Client: A lone tyrosine sits amid the helices of this binding site, with hydrophobic and charged side chains around it. The target is a bacterial ribbon-helix-helix domain-containing protein, and the binder is a nanobody.

The target sequence is: MCHIYASTDPAEYEQITRSVRLHGAVTSVRLERRFWAVLEELAESEGTGLPKFLETLHDEASALHGEVGNFASLLRVVCATYLDRVKQPGRRQVA

The starting nanobody is: AVQLQASGGGFVQPGGSLRLSCAASGFGSVIIGMGWFRQAPGKEREFVSYIEVVPRITYYEDSVKGRFTISRDNSKNTVYLQMNSLRAEDTATYYCAAEVISLATLKAVVYWGQGTQVTVSS

The predicted pose of the binder on its target:
């Protein structure tokens, strides 16, 4: 029984579409509200605004992989990796 | 890859203070945490302090609590370690580390800086 997961606030997984400008081209990105919140936090921690943060991520991912076929999926995985790592307790054994 | 530049080490008398800095720079990575470790001669590297980027949560090894303070300047990707009330047992090479998400692999990876020497001698 996944009782903890079933009690999740429905607003957290509401999908929100935002227009994102990437070097003069505008694209639509649809992500769950929770993930937009994480991206806002990451951008703030980098000392940038969300638009510049997303442009930088897209540029760097494009340089590493060529074309970024599904930017929303990339962003979801980044958010998921971030959330998994920050929930680890206390002292970290940094390898 | 992320590069870490540590500085601020030196020689100090017991009871003194030092401030270490570690600046992070690089490409293809999202920084999610930074911290400090230390290694005295003949000993294994040990945890000193760590700061999570978001939410901002700090962690300290028990022996340094109340004496050391970790902080981060978001605009410079720089972490600091303010070391007060230094003792002889704090003598070590101090290493900064950054935990990042690699955009190449989408996995968490740790990068290490070069050490900076802290010597506390009476």
């Amino acid at each position: 029984m996944c009782h903890i997961y079933a009690s999740t606030d429905p607003a957290e997984y509401e999908q929100i579409t935002r227009s994102v400008r990437l070097h003069g081209a505008v694209t639509s990105v649809r992500l769950e509200r929770r993930f937009w919140a994480v991206l806002e936090e990451l951008a703030e921690s980098e000392g940038t605004g969300l638009p510049k943060f997303l442009e930088t991520l897209h540029d760097e991912a494009s340089a590493l992989h060529g074309e970024v076929g599904n930017f929303a999926s990339l962003l979801r995985v980044v958010c998921a990796t971030y959330l998994d790592r920050v929930k680890q307790p206390g002292r970290r054994q940094v390898a | 890859a992320v590069q870490l530049q540590a500085s601020g080490g030196g020689f100090v008398q017991p009871g003194g203070s030092l401030r270490l800095s570690c600046a992070a720079s690089g490409f293809g990575s999202v920084i999610i945490g930074m911290g400090w470790f230390r290694q005295a001669p003949g000993k294994e590297r040990e945890f000193v302090s760590y700061i999570e980027v978001v939410p901002r949560i700090t962690y300290y090894e028990d022996s340094v609590k109340g004496r050391f303070t970790i902080s981060r300047d978001n605009s410079k990707n720089t972490v600091y370690l303010q070391m007060n009330s230094l003792r002889a047992e704090d003598t070590a090479t101090y290493y900064c580390a950054a935990e990042v998400i690699s955009l190449a692999t989408l996995k968490a990876v740790v990068y290490w800086g070069q050490g900076t020497q802290v010597t506390v001698s009476s």

How do the two meet?

Consultant: The structures, and every effect on binding, are computational judgments of a modelled interface, not measurements. Numbering runs sequentially along each chain, without an antibody scheme.

That tyrosine is the target's Tyr82, and all three binding loops reach it, through Ile32 in CDR1, Val54 in CDR2 and Ile101 in CDR3. The binder's Phe27 rests on target Glu60, Ala63 and Leu64, while its Leu103 and Leu106 cover hydrophobic helix surface. Binder Glu52 and Glu99 form salt bridges with target Arg92 and Arg85, respectively. Each candidate is made from the incumbent, the best design so far, and compared with it.

Client: What happens with Glu52 to Asp and Val53 to Leu, both in CDR2?

Consultant: The candidate ranks worse, so the start remains the incumbent. There, Glu52 pairs with target Arg92 and Val53 lies against target Ser45. Aspartate has a shorter reach, but the mutant cannot be placed reliably on the target, so the cause stays open.

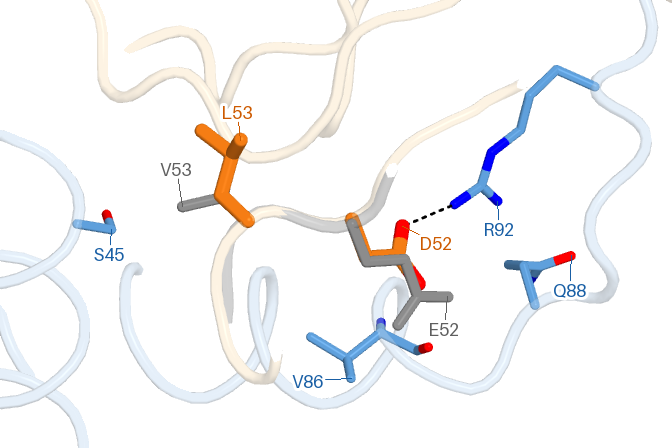
Glu52 to Asp and Val53 to Leu, with old side chains gray, new ones orange, and target Ser45, Val86, Gln88 and Arg92 blue. Here and below, any dashes link polar atoms that lie close in one sampled model; the text follows the consensus of the predictions, so the two can differ.

Client: And Val30 to Ile, in CDR1?

Consultant: It ranks far better and becomes the incumbent. Valine only grazes target Leu42, Glu46, Phe53 and Leu57, whereas isoleucine settles against Phe53 and Leu57. One extra carbon probably fills a hydrophobic gap. Elsewhere, target Arg85 gains a hydrogen bond from binder Tyr50 and a salt bridge from binder Glu52.

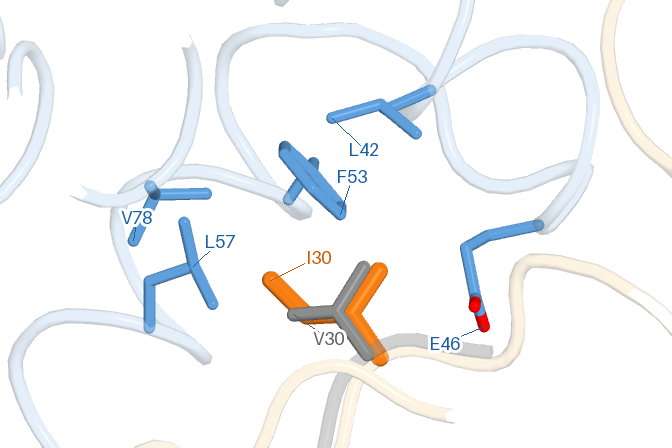
Val30 to Ile among target Leu42, Glu46, Phe53, Leu57 and Val78.

Client: What about Glu52 to Asp with Lys107 to Gln, in CDR3?

Consultant: That ranks about the same, and neither mutation is kept. Aspartate gives up the salt bridge to target Arg85 and finds no lasting partner, suggesting that the bridge is dispensable. Either residue at 107 only brushes target Thr81.

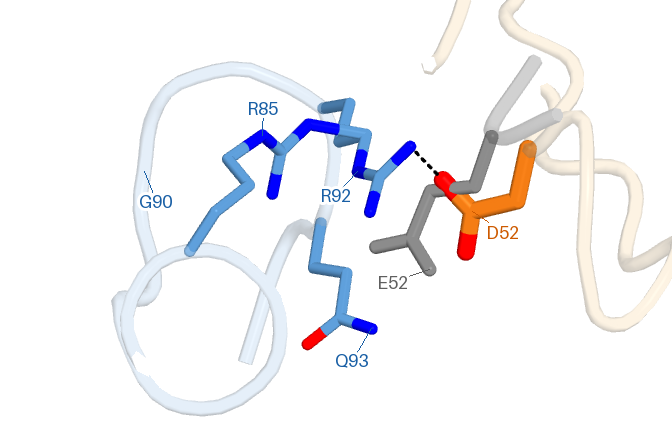
Glu52 to Asp with target Arg85, Gly90, Arg92 and Gln93.

Client: How do Val53 to Glu and Arg56 to Ser fare in CDR2?

Consultant: They rank worse. Position 53 still lies on target Ser45 and position 56 has no stable contact either way, although binder Val110 loses target Val94. The local contacts explain little. Both mutations make the loop more negative, which may be unwelcome near target Glu41 and Glu46.

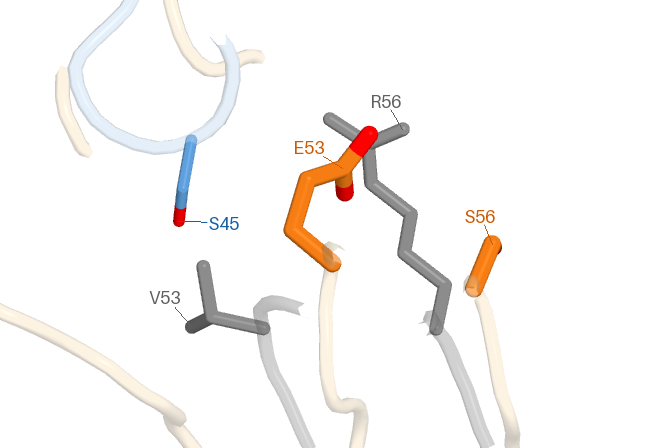
Val53 to Glu and Arg56 to Ser with target Ser45.

Client: Suppose we combine Ile30 to Met with Val54 to Trp?

Consultant: The result ranks far worse. In the incumbent, Ile30 fits against target Phe53 and Leu57, while Val54 touches target Glu41, Ser45 and Tyr82 and hydrogen bonds to that tyrosine through its backbone. The mutant has no dependable arrangement. Tryptophan's bulk or methionine's flexibility could be responsible.

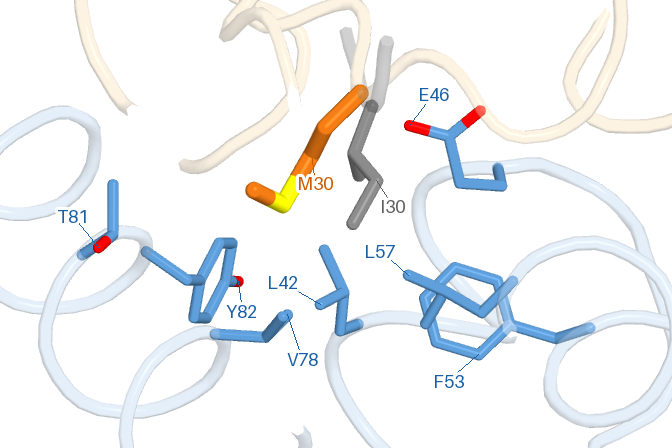
Ile30 to Met with target residues including Leu42, Phe53, Leu57 and Val78.

Client: What do Leu106 to Pro and Lys107 to Gly do in CDR3?

Consultant: This pair also ranks far worse. Leu106 covers target Leu74 and Val77 and makes a backbone hydrogen bond to Thr81, which binder Lys107 hardly reaches. The new contacts are too uncertain to read. Proline restricts the backbone and lacks an amide hydrogen, while glycine adds flexibility, so the loop may lose its shape.

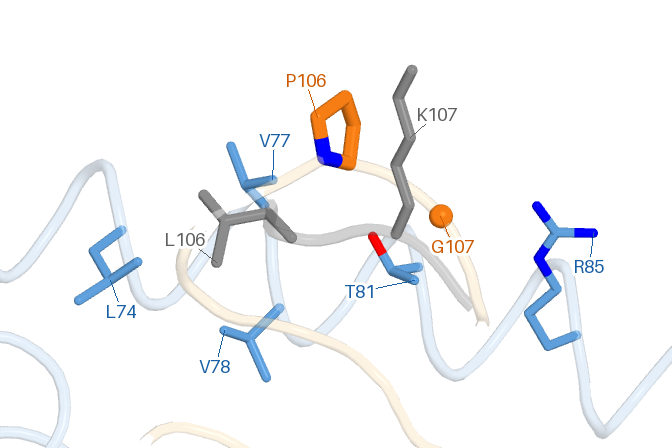
Leu106 to Pro and Lys107 to Gly with target Leu74, Val77, Val78, Thr81 and Arg85.

Client: And Ile30 to Leu alongside Val54 to His?

Consultant: Together they rank far worse. Leu30 keeps target Phe53 but trades Leu57 for Leu42 and Glu46. His54 retains the backbone bond to target Tyr82 but no longer packs against it. Binder Phe27 loses target Leu64, and binder Tyr50 and Glu52 lose their bonds to target Arg85, despite new packing by CDR3 on target Glu60 and Arg85. Altered side-chain shapes seem to disturb the wider fit, though neither mutation can be singled out.

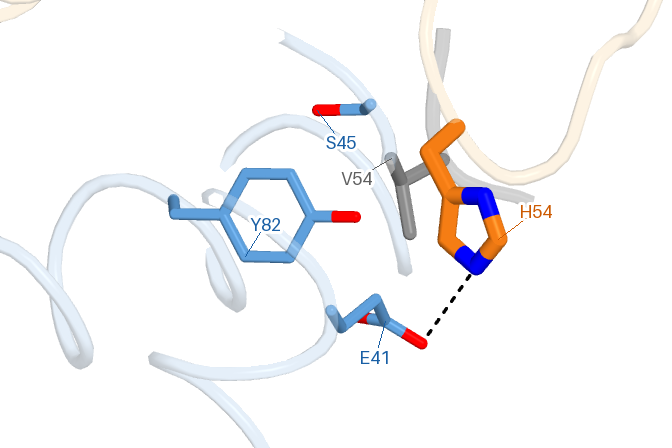
Val54 to His beside target Glu41, Ser45 and Tyr82.

Client: How does Ser29 to Phe compare, in CDR1?

Consultant: The ranking is essentially unchanged, and serine stays. Both residues merely skim target Glu60, so the ring apparently finds no surface to cover.

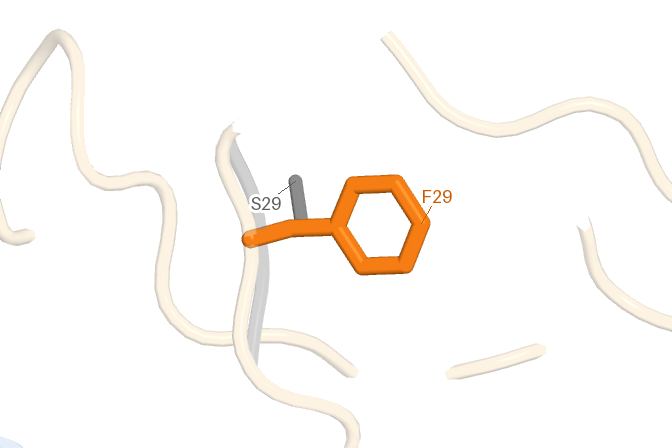
Ser29 to Phe, with no target residue near enough to draw.

Client: What about Lys107 to Gln alone?

Consultant: It ranks level with the incumbent and is not adopted. Glutamine, like lysine, scarcely meets target Thr81, so the positive charge appears to matter little.

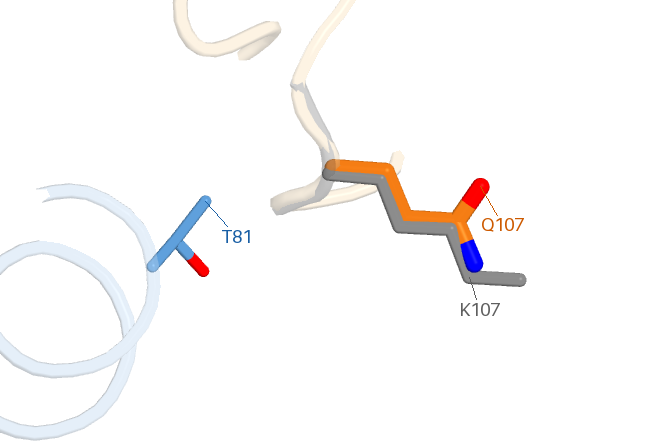
Lys107 to Gln beside target Thr81.

Client: What do Glu52 to Asp and Val53 to Leu give now that Ile30 is present?

Consultant: Here they rank about the same, leaving the incumbent in place. Asp52 drops the bridge to target Arg85, Leu53 has little contact with target Ser45, and binder Tyr50 picks up target Arg92. Since this pair ranks worse on the starting design, Ile30 seems to make the interface more tolerant.

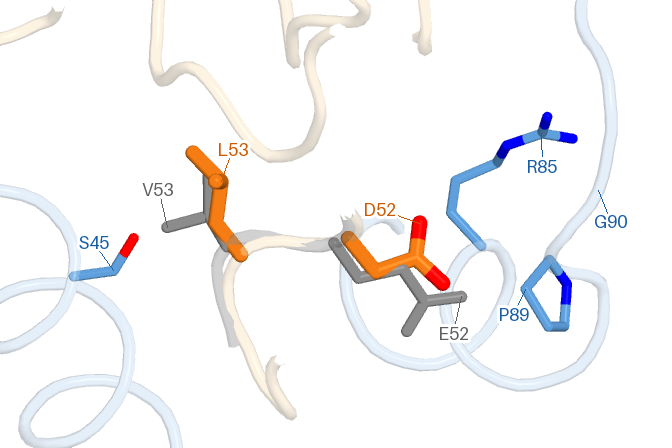
Glu52 to Asp and Val53 to Leu with target Ser45, Arg85, Pro89 and Gly90.

Client: And Tyr59 to Met in CDR2, with Leu103 to Gln in CDR3?

Consultant: That candidate ranks far worse. In the incumbent, Tyr59 leans on target Arg91, and Leu103 sits on target Leu57 with a backbone hydrogen bond to His65. No trustworthy complex emerges for the mutant. A polar amide plausibly suits that hydrophobic spot poorly, but losing the tyrosine could also count.

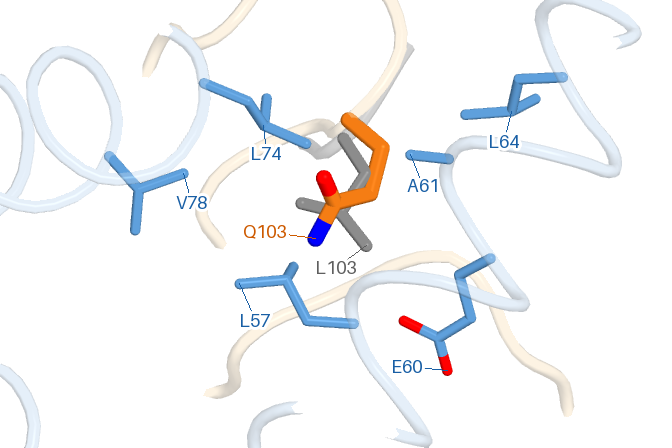
Leu103 to Gln with target residues including Leu57, Glu60, Leu64 and Leu74.

Client: How about Glu52 to Gln with Val53 to Leu?

Consultant: This ranks better, and both mutations join the incumbent. Gln52 exchanges the salt bridge with target Arg85 for packing on Val86 and a hydrogen bond to Arg92. Leu53 only grazes target Ser45. Target Arg85 gains packing from binder Ala108, while losing Tyr50's hydrogen bond and Glu99's packing. The aspartate version differs only at 52, which points to glutamine, perhaps for its longer reach and neutral amide.

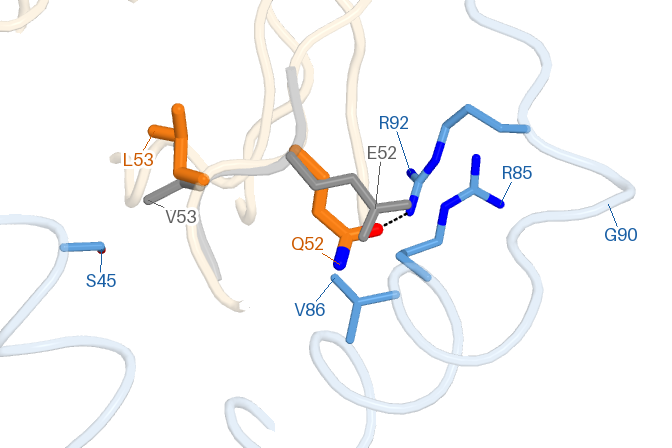
Glu52 to Gln and Val53 to Leu with target Ser45, Arg85, Val86, Gly90 and Arg92.

Client: What does Leu106 to Gly do?

Consultant: It ranks far worse. The backbone bond to target Thr81 survives, but the packing on Val77 disappears, and binder Ile32 loses target Tyr82. The leucine side chain therefore seems important, both covering hydrophobic surface and perhaps steadying the loop.

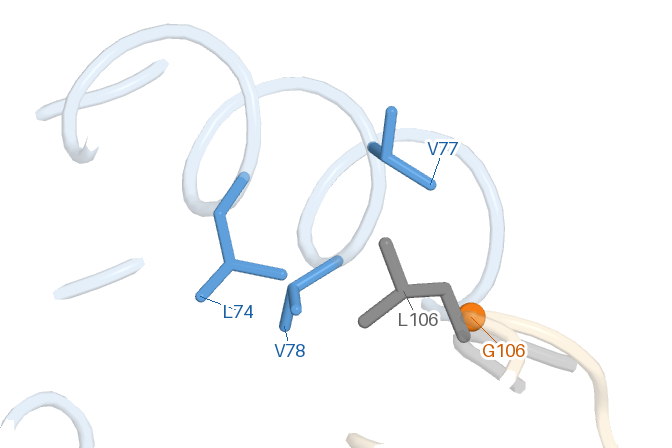
Leu106 to Gly with target Leu74, Val77 and Val78.

Client: And Val54 to Leu?

Consultant: Leucine ranks worse. It keeps valine's contact with target Glu41 and the backbone bond to Tyr82, and adds Glu44 and Ser45. The extra contact brings no benefit, possibly because it presses a larger greasy group against polar surface.

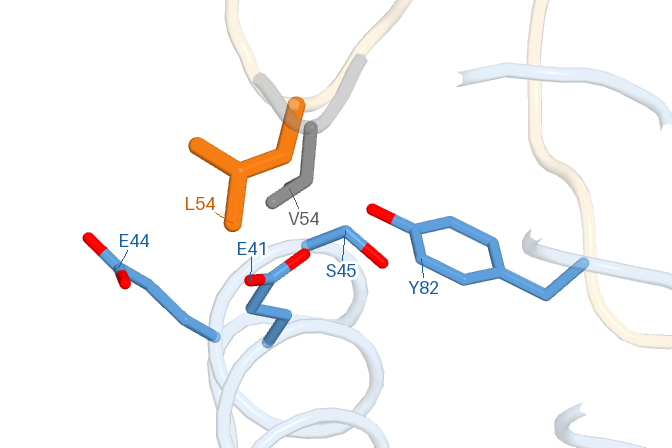
Val54 to Leu with target Glu41, Glu44, Ser45 and Tyr82.

Client: What comes of Pro55 to Arg in CDR2, together with Lys107 to Gln?

Consultant: The pair ranks better and is carried forward. Proline hardly reaches target Glu41 or Tyr82, whereas arginine forms a salt bridge with Glu41. Arg72, in the binder's framework, gains a hydrogen bond to target Ser45, although binder Val54 loses its backbone bond to Tyr82. Gln107 still just brushes target Thr81 and makes no difference alone on an earlier incumbent, so Arg55 is the likelier contributor.

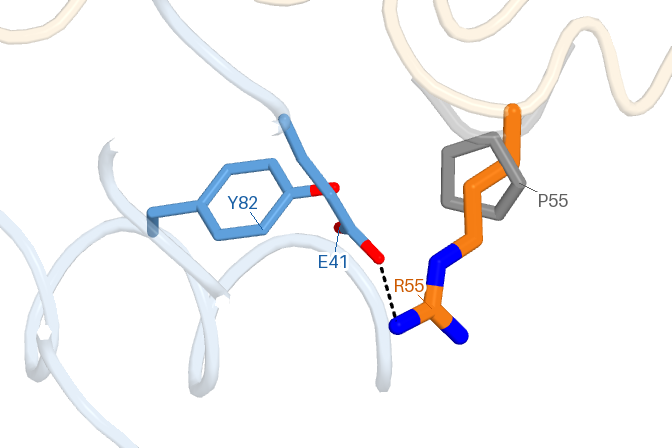
Pro55 to Arg beside target Glu41 and Tyr82.

Client: How does Arg55 to His compare?

Consultant: It ranks about equal, so arginine stays. Histidine replaces the salt bridge to target Glu41 with a hydrogen bond, suggesting that a polar partner can serve without a full positive charge.

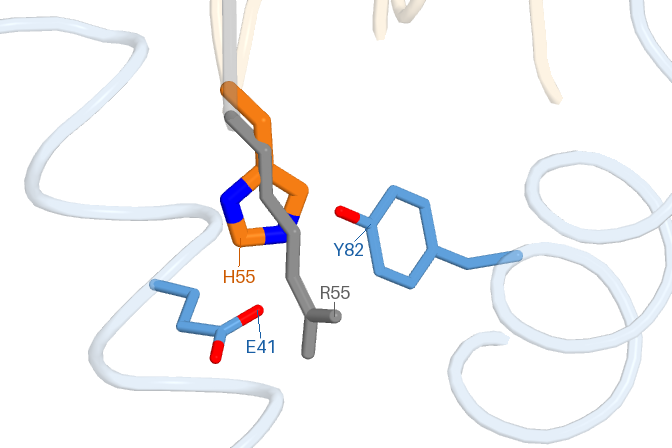
Arg55 to His beside target Glu41 and Tyr82.

Client: And Val54 to Ala with Leu103 to Asp?

Consultant: The combination ranks far worse. Ala54 keeps target Glu41 and makes a backbone bond to Ser45, but loses Tyr82. Asp103 gives up target Leu57 and His65, landing against Leu64 and close to the similarly charged Glu60. The nanobody shifts, and its Phe27 comes away from target Glu60, Ala63 and Leu64. Repulsion and lost hydrophobic packing are plausible causes, though the two mutations' effects cannot be separated.

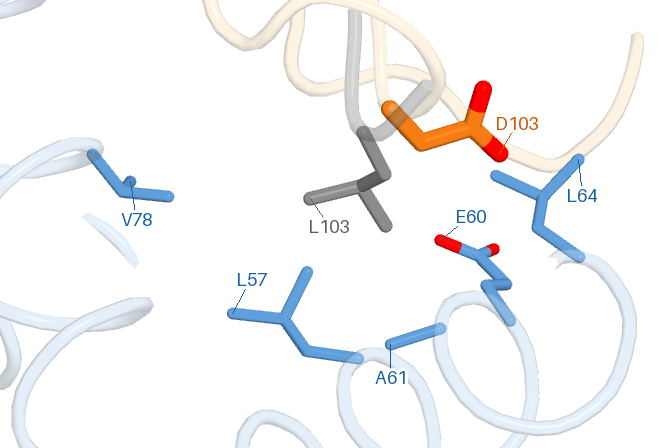
Leu103 to Asp with target Leu57, Glu60, Ala61, Leu64 and Val78.

Client: Which design stands highest overall?

Consultant: The one carrying Val30 to Ile, Glu52 to Gln, Val53 to Leu, Pro55 to Arg and Lys107 to Gln. It ranks far better than the start, and its interface is predicted with confidence.

Its sequence is: AVQLQASGGGFVQPGGSLRLSCAASGFGSIIIGMGWFRQAPGKEREFVSYIQLVRRITYYEDSVKGRFTISRDNSKNTVYLQMNSLRAEDTATYYCAAEVISLATLQAVVYWGQGTQVTVSS

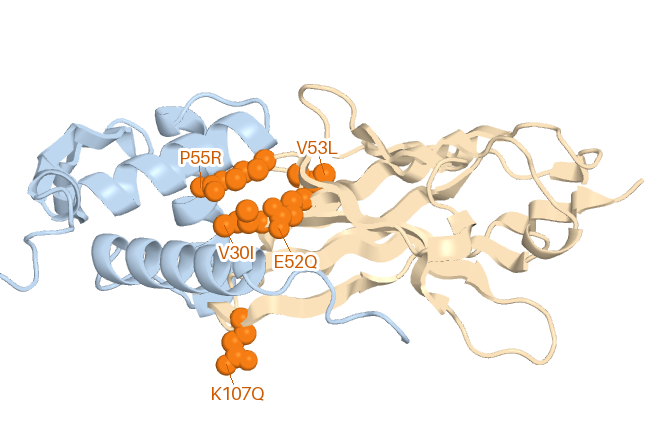
The whole complex, with the target pale blue, the binder pale orange and side chains that differ from the start as orange spheres.

Client: So what does this target want from a binder?

Consultant: The predictions favor closely fitted hydrophobic side chains on its helices. The clearest cases are binder Ile30, against target Leu57 and Val78, and binder Leu106, against target Val77. Binder Leu103 probably belongs with them, although it only changes alongside other mutations. The binder's Phe27, Ile32 and Ile101 extend that packing, and its Glu99 pairs with target Arg85 and Arg92, but no candidate varies them.

In CDR2, the predictions favor neutral glutamine at 52, compact valine at 54, and arginine or histidine at 55 to engage target Glu41. Binder positions 29 and 107 tolerate the substitutions tried. For predicted binding, the things to avoid are extra bulk at 54 and losing the leucine at 106, and, less certainly, polar or acidic residues at 103 and added negative charge in CDR2.